# Reshaping a minibinder against 8-oxo-dGTP diphosphatase, swap by swap

How can a small protein cover greasy side chains that sit among charged ones? Burying nonpolar surface is favorable, but a charge stripped of water needs a partner. This site on a Lachnospiraceae 8-oxo-dGTP diphosphatase posed that problem, with isoleucine and aromatic rings interspersed among glutamates, aspartates and basic residues. Every structure here, and every gain or loss in binding, was computed rather than measured.

Target sequence: MKNHKLIDGRLLQTNKKFSALKESQKTKIAEWEYEAYKDCYLKYKKVPDKRRVDEILISVFEKIEAAEIWIPEDEIYKHYQSRHSKLLKRLKKEFSEDFQDENVTE

Starting binder, 63 residues: QEEEKLSREEKERLFRALQKMMRIYLALRSILRESGLEARPRARRSFARMRAEMQAGLDILAQ

In silico complex, binder last:
Amino acid sequence: MKNHKLIDGRLLQTNKKFSALKESQKTKIAEWEYEAYKDCYLKYKKVPDKRRVDEILISVFEKIEAAEIWIPEDEIYKHYQSRHSKLLKRLKKEFSEDFQDENVTE
Amino acid sequence: QEEEKLSREEKERLFRALQKMMRIYLALRSILRESGLEARPRARRSFARMRAEMQAGLDILAQ
Repeated sequence: MKNHKLIDGRLLQTNKKFSALKESQKTKIAEWEYEAYKDCYLKYKKVPDKRRVDEILISVFEKIEAAEIWIPEDEIYKHYQSRHSKLLKRLKKEFSEDFQDENVTE
Repeated sequence: QEEEKLSREEKERLFRALQKMMRIYLALRSILRESGLEARPRARRSFARMRAEMQAGLDILAQ
């Protein structure tokens, strides 16, 4: 059985792509990514940079496992990285006061 | 009682140490899941403890 590995007692596909997930699973993961991104923003009081990726994605991986969703970790890193501009745009919308206040001192 | 804050240099050193710790945690978690050992109660408790200590370090960094 090529492209499979035994993980937590289940025979799981090692080459599974993010696009192969159910739409409901993709939506959950995208929401968990934003929640972790936002939590990081609130904790450090600055927009998360690339150095925070592991901290952000640790909590996402934990939720993925708890929901019994199978997806290789590399697929989540790639998905997060590809969505960073959307995550930032959403953050700026939710906390617009914090970003508009930067312009008030004029 | 005075609260002592970490200097910028001390925060950077702590951050770099925590980055390594996070990468080791993720690698070990992946290996143990593939071997089936993560399902054992003792292994689960050990990883929960490691996760909590890692979080405590990250909380210090955020001060």

The binder presented two helices joined by a loop. Each variant was built on the best design so far and compared with it.

## M22N and E34D

With M22N and E34D in helix 1, the variant was likely a far poorer binder than the start. Binder M22 had rested against target D54, E55 and I58, while binder E34 formed a salt bridge with target K5. Asparagine offers less nonpolar surface, and aspartate has a shorter reach. The variant could not be placed reliably, and neither swap could be blamed alone.

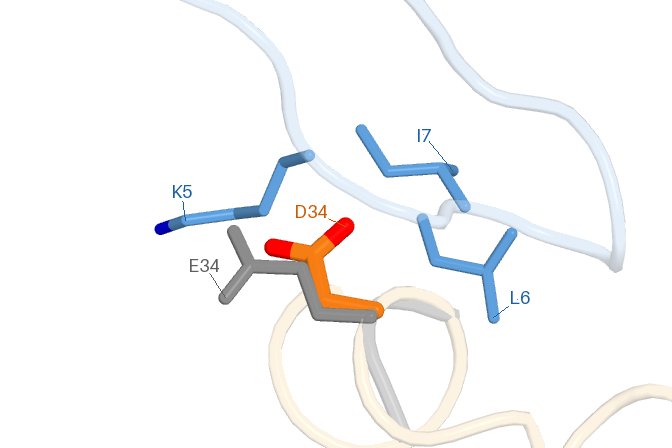
E34D near target K5, L6 and I7, overlaid on the earlier pose, with the old side chain gray, the new one orange and target residues blue. Each close-up shows one of several predicted models, with close polar atoms joined by dashes; the text follows the consensus of the predictions, so the two can differ.

## F15Y

F15Y, in helix 1, decreased predicted binding. The binder's phenylalanine had lain against target R51 and R52. Tyrosine kept the R52 contact and hydrogen-bonded to the R51 backbone, as did binder Q19. Farther along, however, binder R33 lost its contact with target I7 and its salt bridge to D8. The local gains apparently did not cover the distant losses.

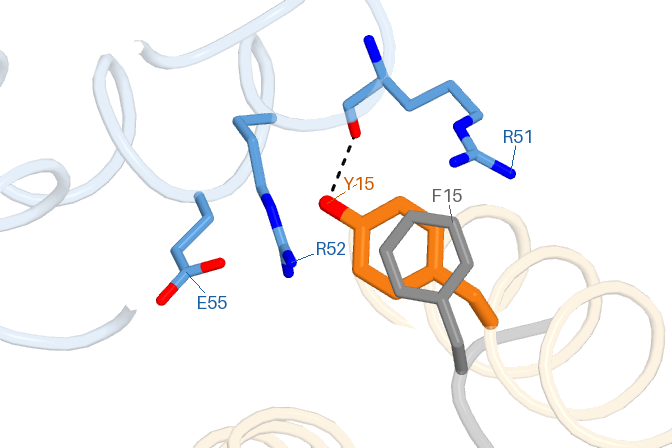
F15Y with target R51, R52 and E55.

## R29N

R29N, in helix 1, made the binder much less sticky in the model. Binder R29 had formed a salt bridge with target E65, which short, neutral asparagine cannot do. No dependable pose emerged, suggesting that the starting arrangement relied on this pairing.

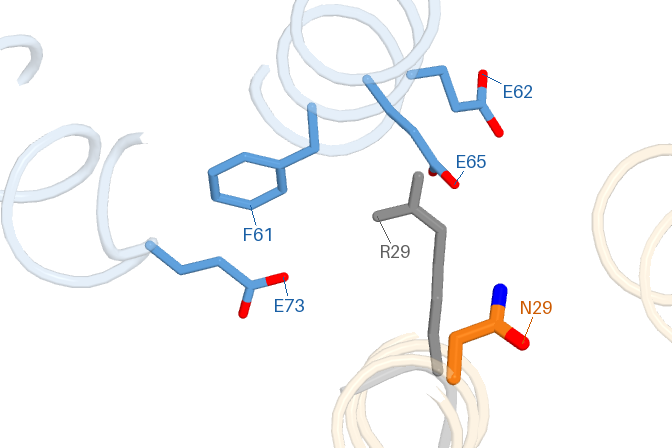
R29N overlaid on the earlier pose, near target F61, E62, E65 and E73.

## D59N

D59N, in helix 2, was likely a major setback. The swap preserved the side chain's size but removed the charge that paired binder D59 with target K43. The binding mode became uncertain, perhaps because that attraction had steadied the end of the helix.

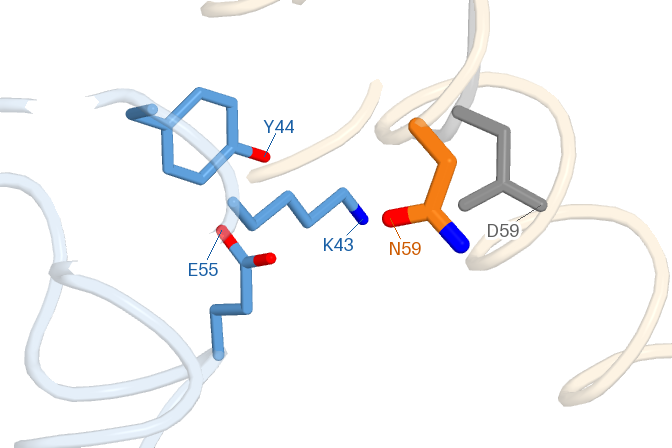
D59N overlaid on the earlier pose, near target K43, Y44 and E55.

## A62R

A62R, at the end of helix 2, gave a likely poorer binder than the start. Arginine kept alanine's contacts with target K43 and Y44 and added a hydrogen bond to the K43 backbone. Elsewhere, binder F15 left target R52, and binder R33 traded its I7 contact and D8 backbone bond for target I69 and W70. The longer side chain may have nudged the whole binder.

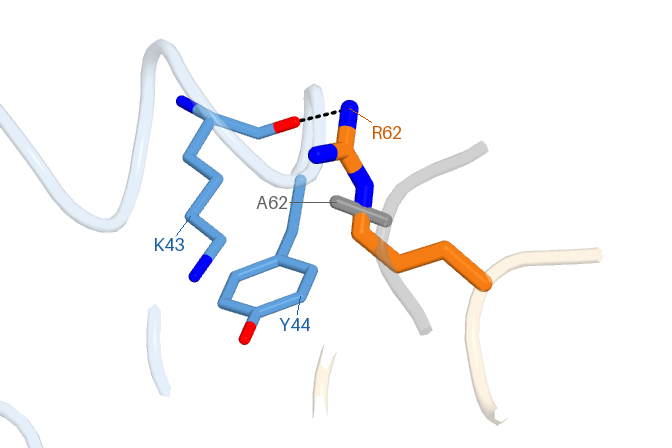
A62R with target K43 and Y44.

## R51V

Predicted binding fell sharply with R51V in helix 2. The binder's arginine had done two jobs, lying against target I58 and E62 and pairing with the charge of E62. Valine lacks both the reach and the charge, and is less comfortable in a helix, which may explain why the variant had no reliable placement.

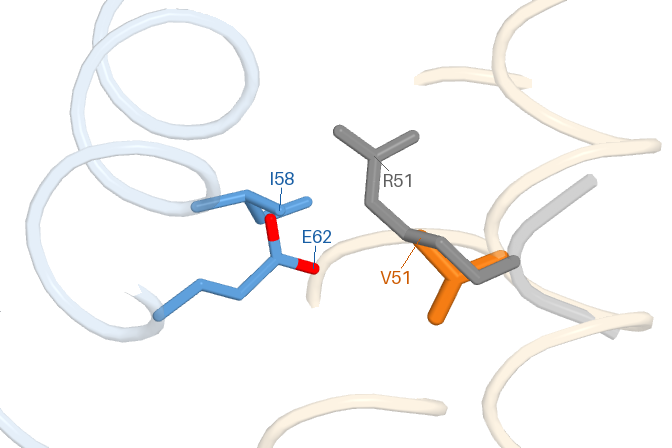
R51V overlaid on the earlier pose, near target I58 and E62.

## M54R

M54R, in helix 2, left the binder far less sticky by prediction. Binder M54 had touched target I58, and the variant found no convincing pose. Although the target carried acids nearby, a charged group was probably a poor substitute for methionine against isoleucine.

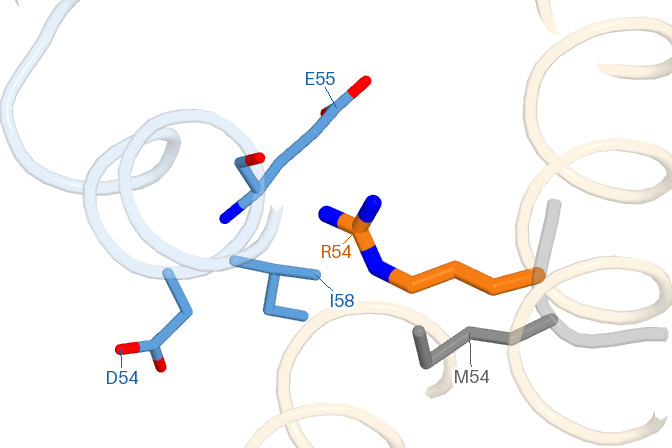
M54R overlaid on the earlier pose, near target D54, E55 and I58.

## L26K

L26K, in helix 1, was probably a large step backward. Binder L26 had nestled against target I58 and F61. The new complex was too uncertain to interpret, but lysine there would plausibly shed water without finding a compensating partner.

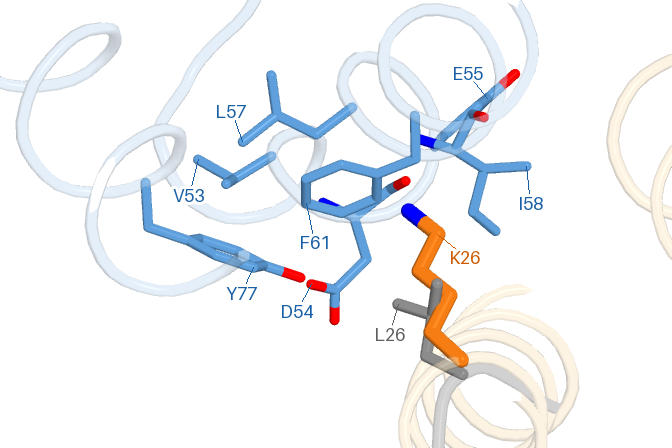
L26K overlaid on the earlier pose, with target residues including I58, F61 and Y77.

## A62W

With A62W in helix 2, the binder was expected to be much poorer than the start. The binder's alanine had fitted against target K43 and Y44, whereas the tryptophan variant could not be positioned with confidence. A rigid double ring may have been harder to accommodate than flexible arginine.

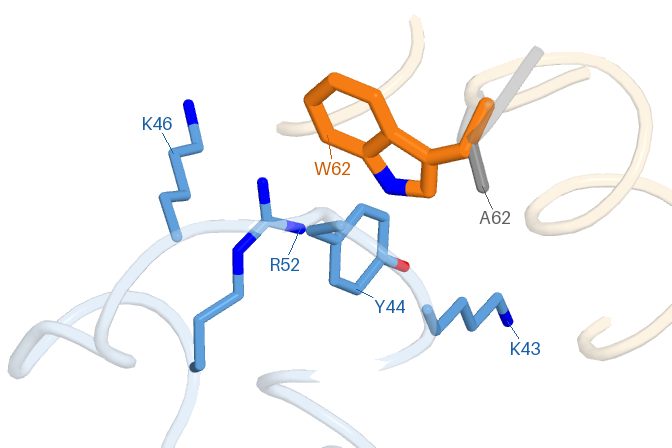
A62W overlaid on the earlier pose, near target K43, Y44, K46 and R52.

## R33Y

R33Y, in helix 1, brought a large decrease in computed binding. Binder R33 had touched target I7, D8 and E65, holding D8 through both a salt bridge and a backbone hydrogen bond. Tyrosine could not supply the charge pairing and apparently established no substitute, since the pose was left unresolved.

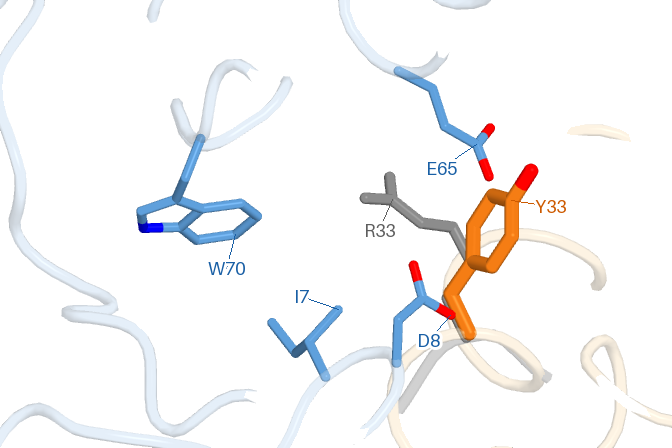
R33Y overlaid on the earlier pose, near target I7, D8, E65 and W70.

## A62P

A62P made the modelled binder far less sticky. Proline lacks the backbone hydrogen that helices use for bonding, so it may have distorted the tip of helix 2, where alanine had met target K43 and Y44. No trustworthy pose remained. Together, the swaps at binder position 62 suggested a preference for a small, helix-friendly residue.

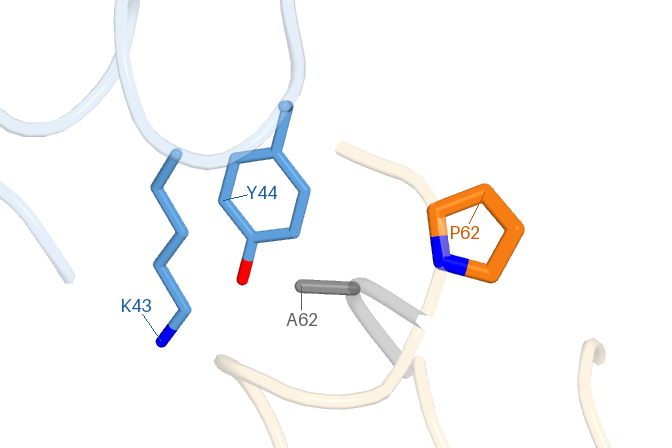
A62P overlaid on the earlier pose, near target K43 and Y44.

## E12L

E12L, early in helix 1, was likely a serious setback. Binder E12 had formed a salt bridge with target R51, and leucine offered that arginine no charge partner. The variant's placement was unreliable, and the starting sequence remained the best design so far.

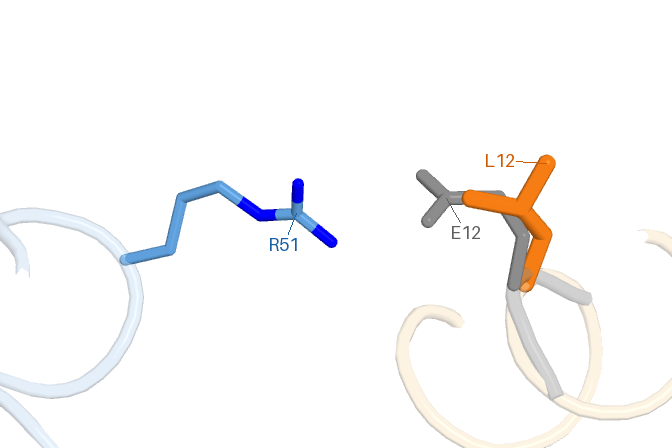
E12L overlaid on the earlier pose, near target R51.

## R33H and L58Y

R33H in helix 1 and L58Y in helix 2 gave a likely better binder than the start, and both were carried forward. The pose shifted. Binder H33 lay against target W70, giving up arginine's contacts with I7, D8 and E65. Binder Y58 kept leucine's contact with target E55 and also reached I58.

Binder M22 gained target F61, and binder L26 gained E73 and Y77. In exchange, binder F15, M22 and Y25 left target R52, E55 and I58, respectively. Closer engagement of the target's aromatic rings may have driven the gain, but neither swap was tested alone.

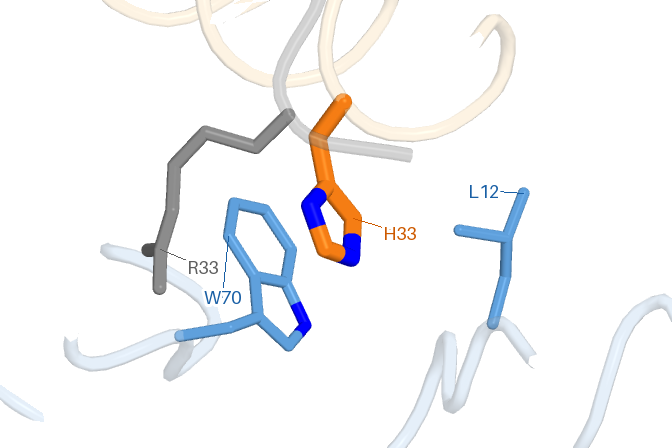
R33H near target L12 and W70, with the old binder overlaid on the new pose.

## R44K and Y58R

R44K and Y58R, both in helix 2, sharply decreased predicted binding relative to the best design so far. Binder R44 had held target E65 by both its charge and its backbone, while binder Y58 covered target E55 and I58. Lysine has fewer hydrogen-bond donors than arginine, and arginine lacks tyrosine's aromatic ring. Either loss could explain the uncertain pose, and both swaps were dropped.

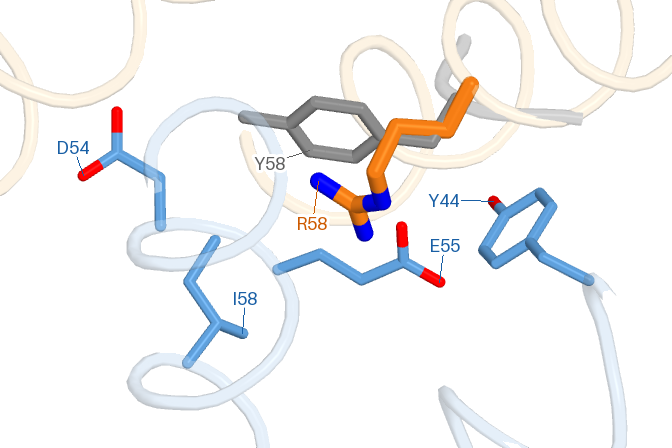
Y58R with target Y44, D54, E55 and I58.

## R51Y and Q55N

R51Y and Q55N, in helix 2, rendered the binder much less sticky in the prediction. Binder R51 had lain against target I58 and E62, by now forming its salt bridge with E65. Binder Q55 had only grazed target K43, E55 and I58. No firm pose was found. Losing arginine was the likelier cause, given the R51V result, though shortening Q55 may have contributed.

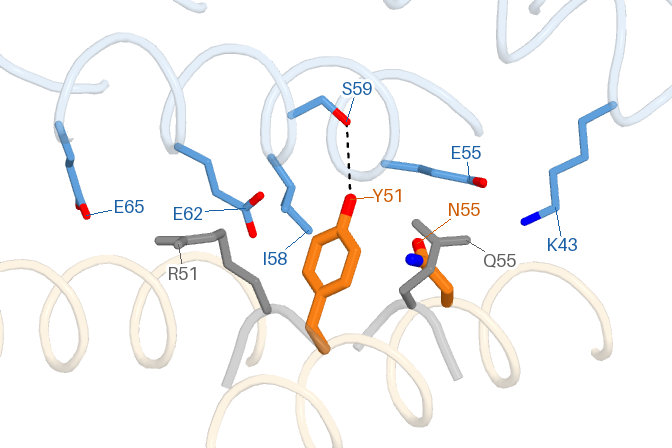
R51Y and Q55N with target residues including E55, I58, E62 and E65.

## R51K and Y58R

R51K with Y58R, in helix 2, was likely another large setback, and was discarded. Lysine kept the charge with which binder R51 had engaged target E65, but not its broad, flat tip. The binder's ring against target E55 and I58 was also gone, and the pose was indeterminate. Y58R had now appeared in two losing pairs, making it suspect without isolating it.

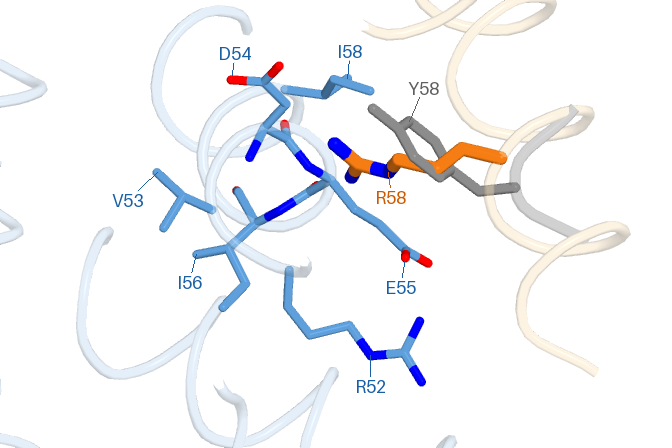
Y58R overlaid on the earlier pose, with target residues including D54, E55 and I58.

## S30K

S30K, in helix 1, gave a likely better binder than the best design so far and was kept. Neither serine nor lysine held a persistent contact with the target, so the contacts did not explain the gain. Lysine may have favored the helix, or added general attraction to an acidic surface.

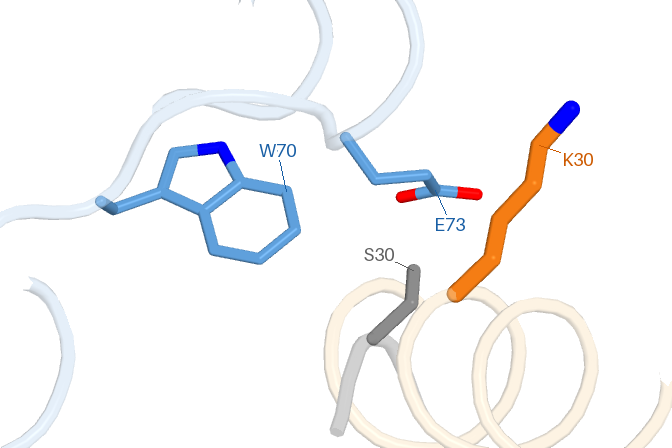
S30K with target W70 and E73.

## S35R and E38A

S35R in helix 1 and E38A in the loop increased predicted binding, and both were retained. Binder S35 had brushed target I7, and binder E38 had rested on target W70. Neither replacement made a lasting contact, and binder L26 lost touch with target F61. The contacts offered no explanation, although both swaps made the binder more positive, which might suit the target's acids.

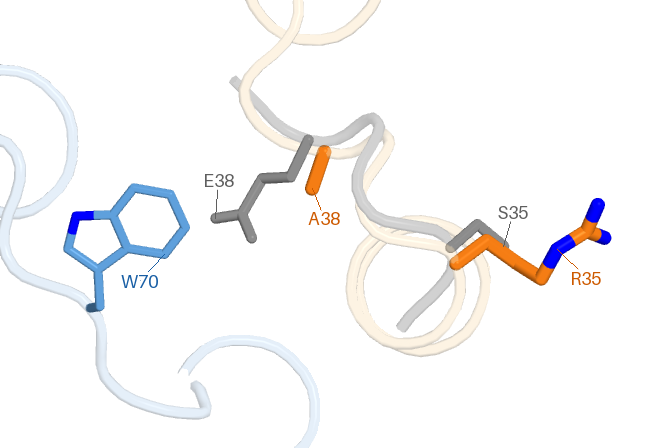
E38A and S35R with target W70.

## R29N

R29N, in helix 1 of the updated design, made the binder stickier in the model and was kept. Binder R29 had formed salt bridges with target E65 and E73. Asparagine stayed against E73 and hydrogen-bonded to its backbone. Binder Y25 gained contacts with target F61 and E73, including a hydrogen bond to E73. Meanwhile, binder M22 left target I58, and binder D59 lost both its bridge to target K43 and its unfavorable proximity to E55.

The same swap had been strongly disfavored in the starting design. In the shifted pose, binder R44 and R51 also engaged target E65, which probably freed position 29 for a shorter residue.

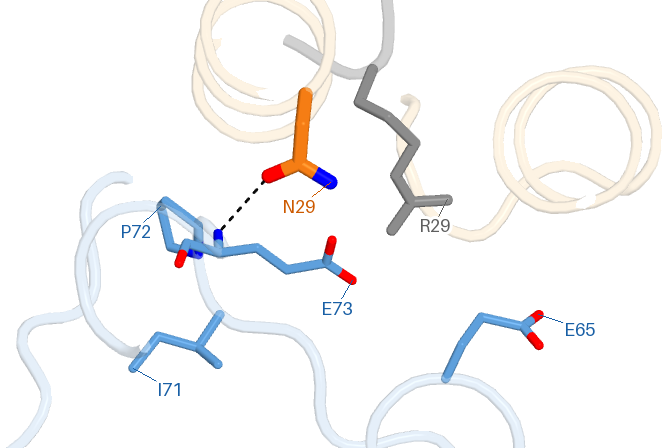
R29N with target E65, I71, P72 and E73.

## The resulting design

The best design overall carried R29N, S30K, R33H, S35R, E38A and L58Y. It was predicted to bind far better than the start, with a confidently modelled interface.

Final sequence: QEEEKLSREEKERLFRALQKMMRIYLALNKILHERGLAARPRARRSFARMRAEMQAGYDILAQ

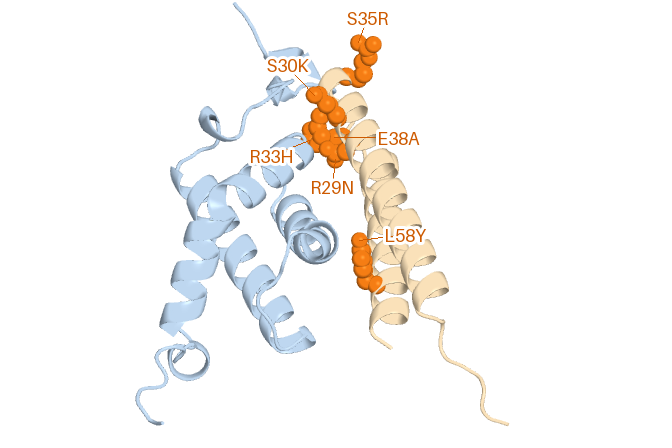
The final complex, with the target pale blue, the binder pale orange and the side chains that differ from the start as orange spheres.

## What this target wants from a binder

The predictions favored nonpolar and aromatic cover for the target's hydrophobic residues. Binder M22, Y25 and L26 gathered on target F61, with L26 also reaching Y77, and binder Y58 lay against target E55 and I58. Binder H33 and A39 met target W70, and H33 also touched I71 and P72 and bonded to the I71 backbone.

Around this core, the predictions favored well-placed polar partners. Binder R44 paired with target E65 and E68, binder R51 with E65, and binder K30, in the final model, with D74. Binder Y25 and N29 hydrogen-bonded to target E73. At the far end, target R51 suited an acid at binder position 12 and phenylalanine at 15.

The predictions disfavored new charges at binder positions 26 and 54, bulk or proline at 62, and every variant that replaced binder R44, R51 or Y58, though most of those carried two swaps. Several of these preferences were tested only in the starting pose, and as R29N showed, a rejected swap can be worth revisiting once the pose has moved.